Scientist: Which surface of the target, the Streptomyces dehydratase FabZ, does this minibinder cover?

Colleague: It lies along an exposed strand and across the neighboring helix and loops. The structures and effects on binding are all computed, so they are plausible guesses rather than measurements.

Scientist: The target sequence is MSAASPLGDLELIRTGPKGAVGAFNAPEDGPVMAGHYPGFPVLPGVFLIEAADRTVRQWAKDSPAEPSGEVELVAMDRCRFHRPVFPGDRVRADVTVADNAAGLLFKAAIATNRGKVADIRLRYRVRDGRDQEEGTS

The starting binder is DELIRRVMVLLFGVGDAEFPNYKAGSLPEALVPFLRDVIRELEARGDDSPEVRRALRELREYLEYYEEEARARRQ

Computed backbone of the complex, before any changes:
């Protein structure tokens, strides 16, 4: 399969009304790490943004308050990256929802055992099931 | 230099960058035009240093990767 993302499967550690924690394993070795700079193998930052997005989407699917389980990514605000992720690191994405009038703002705190890795802010819109359902609600 | 900040974030996961607002509904669909713009701007600078050549190779690889992801979603 084209697991072209090096993140592999999401391991859901916790989910609740305020958000979720997902875990991913950075590969210890392999095409992405080996080809992404010999002598300085790091996980590209784009995949950390993907980790946050996948964790938010799993939260939405599991949330009892949102049975449609669909969120639409509307914007990505500011991403700050403090540390690289190295081979073999276990990456945790702790996504927390901050409701506001404009929709769902998720703050993702990315960390490994080495410490804080990144702060990512993603904005979503809830896809209401009313457009797909014709009956009475 | 905003271009360099975007490259450092995308490839090294280091630094601080603001990203363009996008309306694609999914991350792969938003990343494709963003990667195209970064690659195009970096190529336009004409910097032939080994670091920039390597960065362009990696960015192009990720562009192809997310183009496949975006295409698969459209079906």
């Amino acid at each position: 399969m084209s697991a072209a993302s090096p993140l592999g499967d999401l391991e859901l550690i916790r989910t609740g009304p305020k958000g979720a924690v997902g875990a991913f394993n950075a590969p210890e070795d392999g095409p992405v790490m080996a080809g992404h700079y010999p002598g300085f193998p790091v996980l590209p930052g784009v995949f950390l943004i993907e980790a946050a997005d996948r964790t938010v989407r799993q939260w939405a699917k599991d949330s009892p308050a949102e049975p449609s389980g669909e969120v639409e990514l509307v914007a990505m605000d500011r991403c700050r990256f403090h540390r690289p992720v190295f081979p073999g690191d276990r990456v945790r994405a702790d996504v927390t929802v901050a409701d506001n009038a404009a929709g769902l703002l998720f703050k993702a705190a990315i960390a490994t055992n080495r410490g804080k890795v990144a702060d990512i802010r993603l904005r979503y819109r809830v896809r209401d099931g009313r457009d797909q359902e014709e009956g009475t609600s | 230099d905003e271009l360099i900040r975007r490259v450092m974030v995308l490839l090294f996961g280091v630094g601080d960058a603001e990203f363009p607002n996008y309306k694609a509904g999914s991350l792969p669909e938003a990343l494709v035009p963003f990667l195209r713009d970064v690659i195009r701007e970096l190529e336009a600078r004409g910097d032939d240093s080994p670091e920039v050549r390597r960065a362009l190779r990696e960015l192009r690889e990720y562009l192809e990767y997310y183009e496949e992801e975006a295409r698969a979603r459209r079906q």

What does the first trial, L10W/L11N/L27W/E58S, do?

Colleague: This variant is expected to be a weaker binder, and it has no reliable placement on the target. Binder L10 originally rests against target V46, and L27 against target I49, E50, D53 and L73. Tryptophans may be too bulky there, but the four mutations cannot be judged separately.

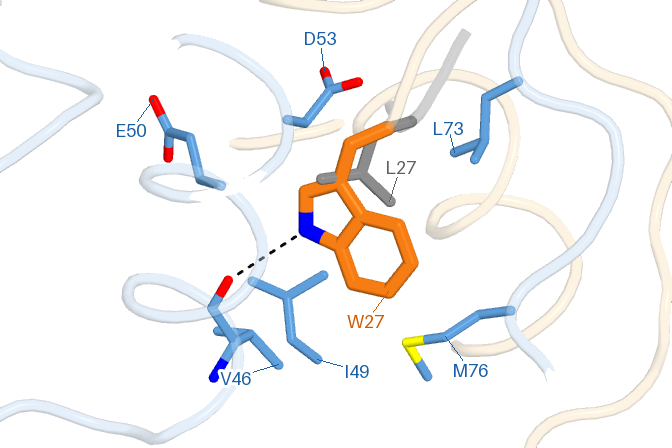
L27W near target I49, E50, D53 and L73, with the old side chain gray, the new one orange and target residues blue. Here and below, any dashes link polar atoms that lie close in one sampled model; the text goes by what most predictions agree on, which may be fewer bonds.

Scientist: What about G13F?

Colleague: Expect a weaker binder, again with an uncertain position. The loop glycine only grazes target G45, F81 and R83. A ring may not fit there, or the loop may need glycine's backbone freedom.

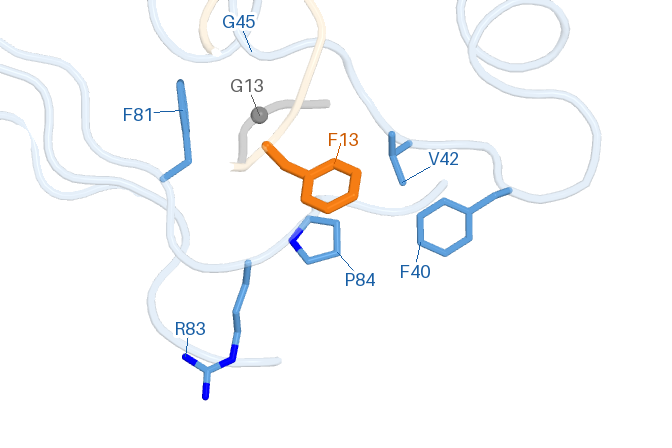
G13F near target G45, F81 and R83.

Scientist: And F19L/L31V/Y62F/Y65Q?

Colleague: The prediction is a weaker binder, with no dependable arrangement. In the parent sequence, F19 meets target I49, M76 and C79, L31 meets V46, and both tyrosines meet F47. Trimming several hydrophobic contacts at once could explain it, though no single mutation can be blamed.

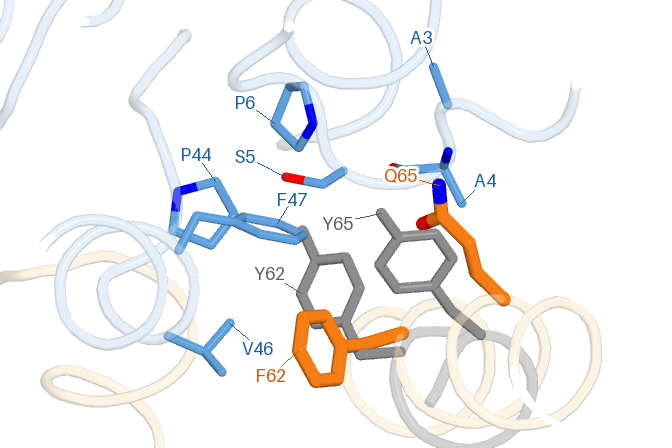
Y65Q and Y62F, laid onto the earlier design's pose, near target S5, P44 and F47.

Scientist: How does L11V/D16E fare?

Colleague: It is expected to be a stronger binder and becomes the parent sequence. V11 keeps the backbone hydrogen bond to target H36 and now also leans against it. In the binder's loop, D16 pairs with target R80, whereas the longer E16 forms salt bridges with both R78 and R80. Binder E18 also pairs with R78. Either mutation could be responsible.

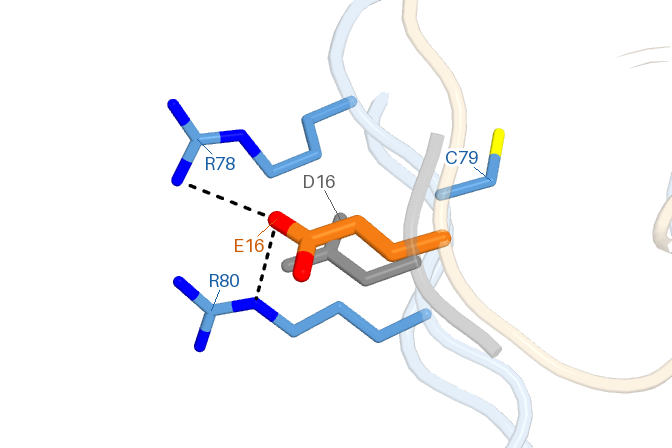
D16E beside target R78 and R80.

Scientist: What happens with G25I/E58F?

Colleague: A weaker binder is expected. F58, on the third helix, adds contact with target G35, but loop residue 25 loses its backbone hydrogen bond with target L73. A branched side chain may keep the loop from reaching that strand.

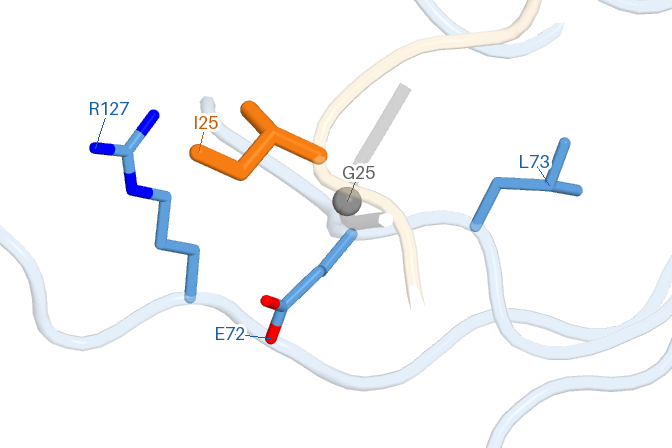
G25I near target E72 and L73.

Scientist: And Y22F/Y62F, removing two hydroxyls?

Colleague: That should be a stronger binder, and both mutations carry forward. The binder shifts, and where Y22 only brushes target V74, F22 lies along L73 through M76 and makes a backbone hydrogen bond with V74. Binder F19 gains another with target M76, while F62 keeps the tyrosine's contacts with target P44, V46 and F47. Closer strand pairing plausibly outweighs losing the bonds from V11 to target H36 and E16 to target R78.

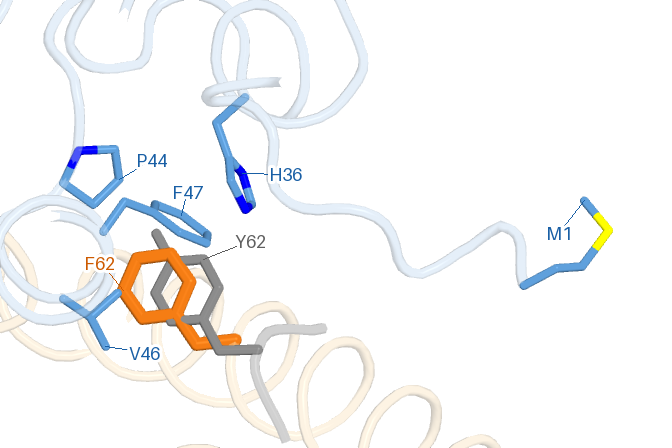
Y62F beside target P44, V46 and F47.

Scientist: What does G25S/E58D give?

Colleague: A weaker binder, by prediction. S25 hydrogen-bonds to target R57 and R130 but gives up the backbone bond with L73, and the shorter D58 loses contact with target F40. Even a small side chain at 25 may disturb the pairing, though D58 could contribute.

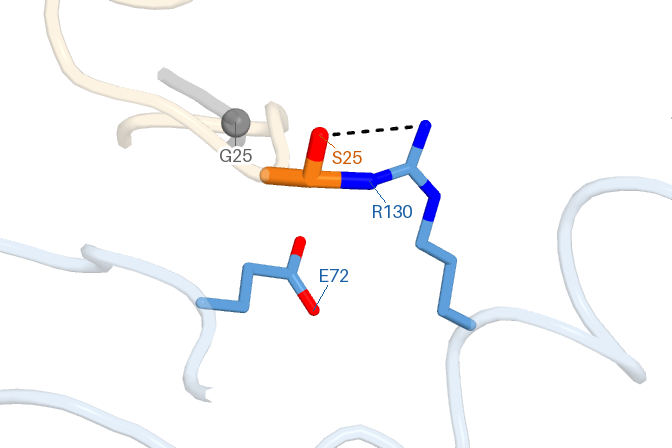
G25S near target E72 and R130.

Scientist: How about L10S/R54M?

Colleague: This pair is expected to make a weaker binder. On the first helix, S10 still bonds to the backbone of target G45 but loses both the bond and the hydrophobic contact with V46. M54 trades a hydrogen bond to target G39 for contact with Y37, and binder F22 loses its bond with target V74. Serine probably covers this nonpolar spot poorly.

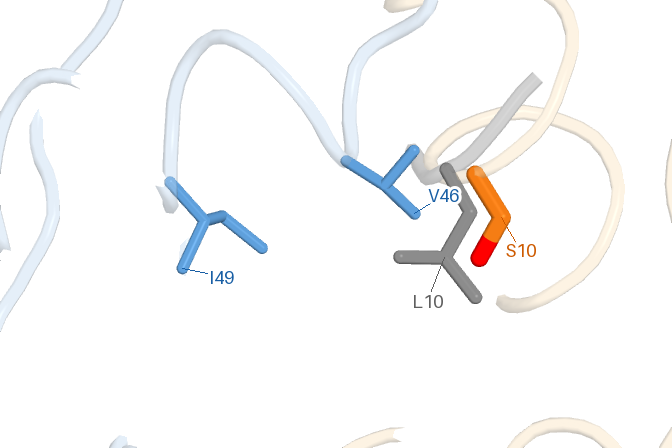
L10S near target V46 and I49.

Scientist: And V14A alone?

Colleague: It is predicted to be a stronger binder, so A14 joins the parent sequence. Either residue at this loop position only skims target F81, so the contacts don't explain the gain.

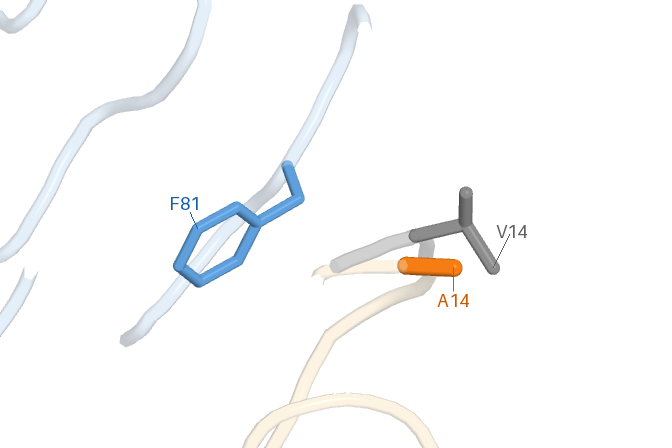
V14A beside target F81.

Scientist: What about V11Q?

Colleague: Expect a much weaker binder. V11 sits lightly by target P44 and G45, while Q11 hydrogen-bonds to Y37, and binder Y65 loses contact with target P6. Accommodating the longer polar side chain may unsettle the fit, but the size of the drop is hard to explain.

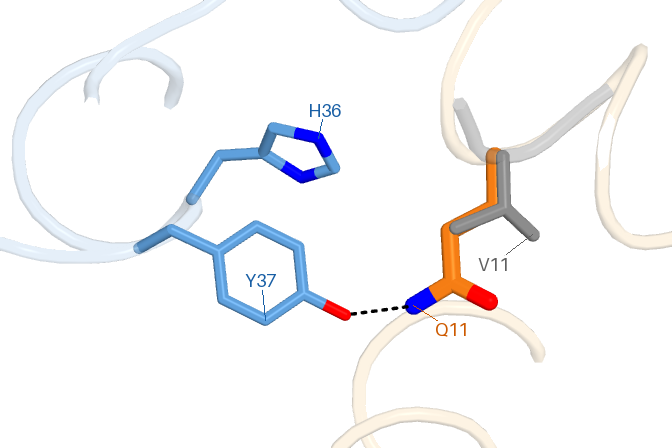
V11Q near target H36 and Y37.

Scientist: How does F19M/Y65T/Y66N/E69N come out?

Colleague: As a much weaker binder in the prediction, with no trustworthy placement. It removes F19's ring from target M76 and C79, both tyrosines from target F47, and Y66's hydrogen bond to target E50. Losing so much aromatic surface together is a likely cause.

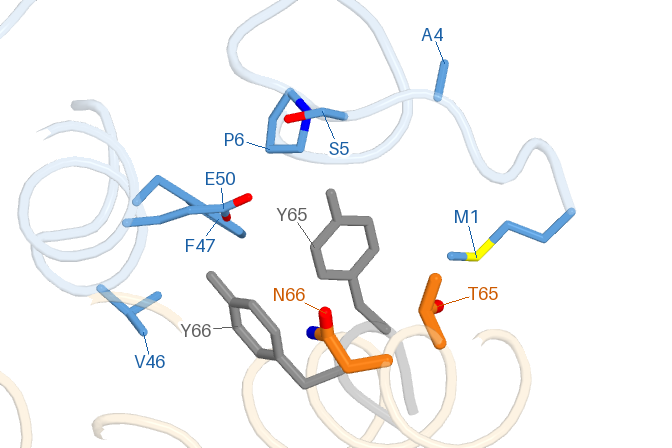
Y65T and Y66N, laid onto the earlier design's pose, near target P6, V46, F47 and E50.

Scientist: And E58M/F62L?

Colleague: This one is expected to be a weaker binder. M58 finds no lasting contact, and L62 keeps target V46 and F47 but no longer reaches P44. The broader ring seems to cover that patch better.

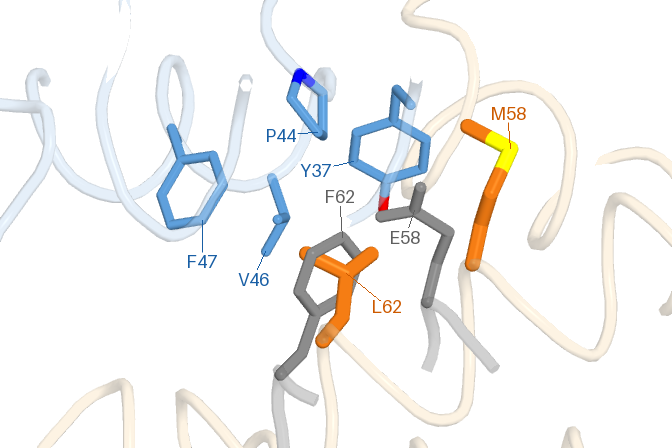
F62L and E58M near target Y37, P44, V46 and F47.

Scientist: What does G25I do by itself?

Colleague: It yields what should be a much weaker binder. Glycine's backbone bonds to target R57 and L73 both disappear, leaving isoleucine in only glancing contact. With this mutation isolated, the inference that the loop needs glycine is firmer.

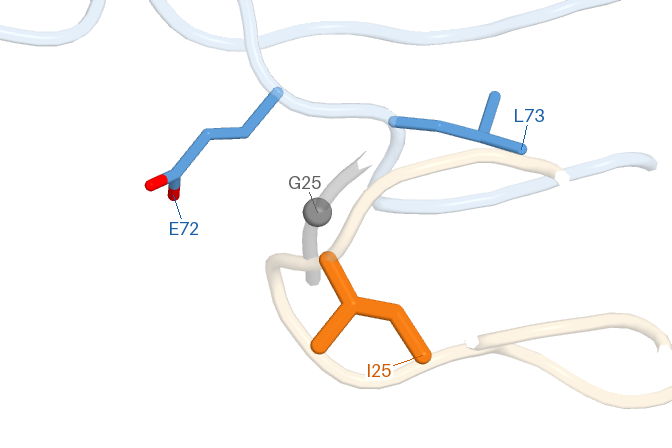
G25I beside target E72 and L73.

Scientist: What about F12W/A24G/E58N/E61M?

Colleague: A stronger binder is expected, and all four enter the parent sequence. F12 hardly meets the target, whereas W12 rests against target H36. Likewise, M61 reaches target P31 and V32, where glutamate has no stable contact. G24 loosens contact with target E72, and N58 has no regular partner. The added hydrophobic coverage may be the reason, though no mutation is isolated.

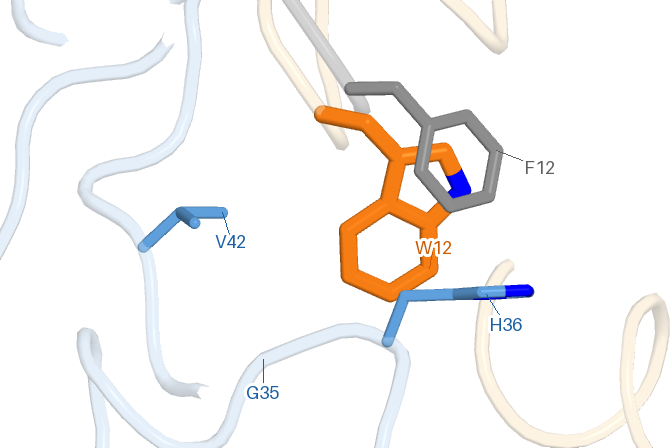
F12W near target G35, H36 and V42.

Scientist: And A17L/E18N/F19K/E51Q?

Colleague: The variant is predicted to be a weaker binder. L17 keeps the backbone bond with target C79, but N18 leaves target D77, and K19 contacts D77 instead of M76 and C79. Binder P20 takes over the backbone bond with M76, suggesting the loop slips along the strand. Q51 makes no lasting contact. Lysine is probably a poor substitute on this nonpolar patch.

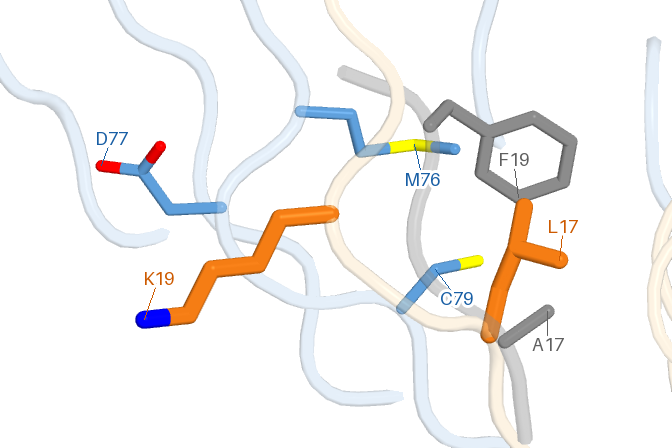
F19K and A17L near target M76, D77 and C79, with the old binder laid onto the new pose.

Scientist: How does N21E/G25I do?

Colleague: It is expected to be a much weaker binder. E21 gains a salt bridge with target R123 but loses the backbone bond with V74, and I25 loses those with target R57 and L73. This end of the loop appears to come unpaired.

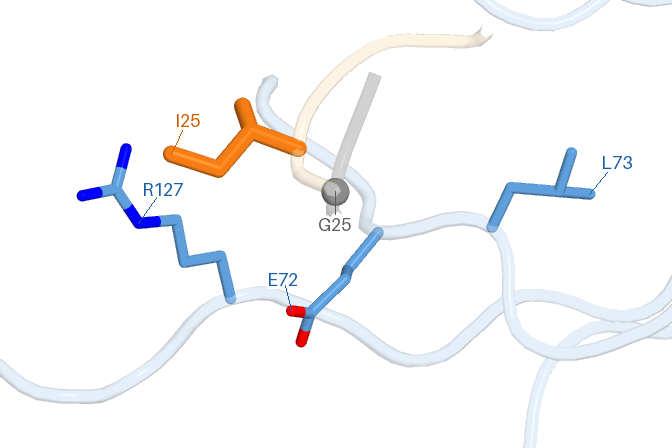
G25I near target E72, L73 and R127.

Scientist: What about S26W?

Colleague: The prediction points to a weaker binder. Serine only brushes target R57, while tryptophan lies against it, and binder W12 gains contact with target V42. However, M61 loses target P31, so fitting the large ring into the loop may cost contact elsewhere.

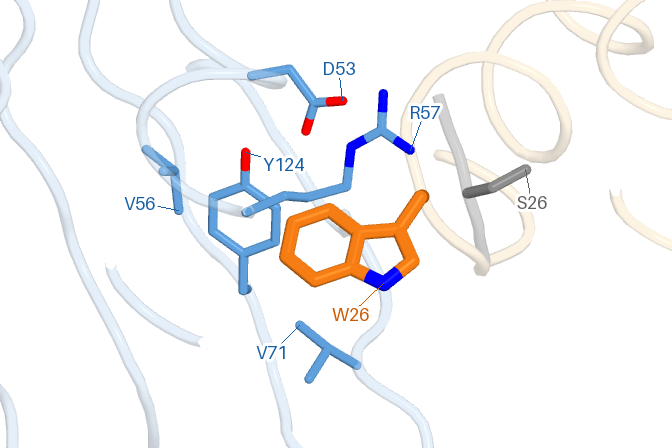
S26W near target D53, V56 and R57.

Scientist: And N21E/K23G?

Colleague: Expect a weaker binder. E21 again exchanges the backbone bond with target V74 for a salt bridge with R123, and binder E18 loses target D77. G23 adds a backbone bond to target R125, where lysine has no steady partner. The arginine contacts apparently do not make up for the lost pairing.

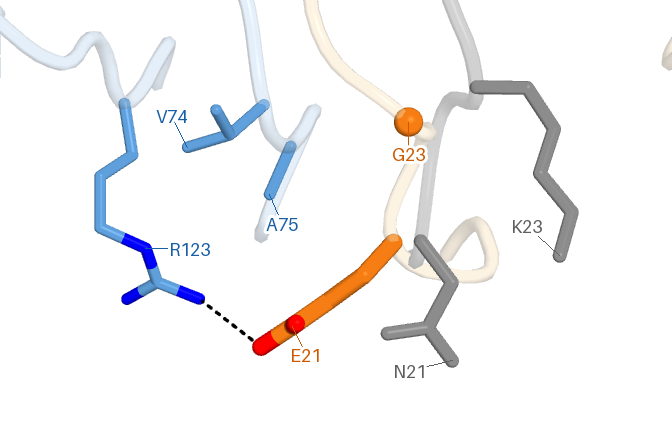
N21E and K23G near target V74, A75 and R123.

Scientist: Which design is best overall?

Colleague: The one carrying L11V/F12W/V14A/D16E/Y22F/A24G/E58N/E61M/Y62F. It is expected to be a much stronger binder than the starting design, with a confidently predicted interface.

Its sequence is DELIRRVMVLVWGAGEAEFPNFKGGSLPEALVPFLRDVIRELEARGDDSPEVRRALRNLRMFLEYYEEEARARRQ

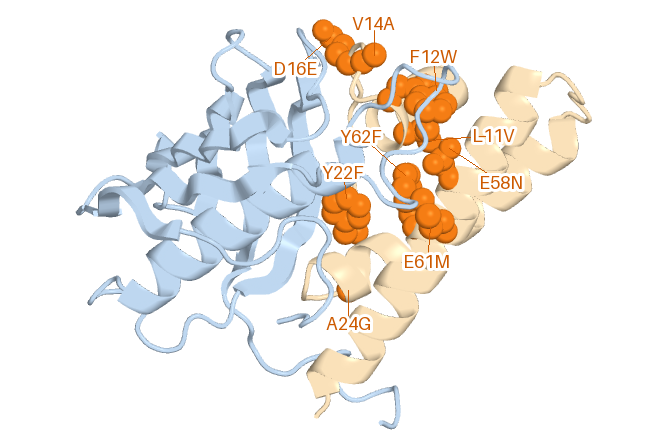
The whole final complex, with the target pale blue, the binder pale orange and side chains that differ from the start as orange spheres.

Scientist: So what does this target want from a binder?

Colleague: The predictions favor a loop that pairs with the target's exposed strand, with backbone bonds from binder G15, A17, F19, N21, F22 and G25 to target residues between L73 and F81. They favor glycine at 13 and 25, alanine at 14, phenylalanine at 19 and 22, and an acidic residue at 16 facing target R80.

Around the target's helix, they favor leucine at 10 and 27 and aromatic rings at 62, 65 and 66, covering P44, V46, F47 and I49, with Y66 bonding to target E50. W12 and M61 extend that coverage to the target loop holding P31, V32 and H36, though their support comes from a combined trial.

The predictions argue against glutamine at 11, bulk at 13, 25 or 26, stripping away the aromatic contacts, and trading backbone pairing for a new salt bridge.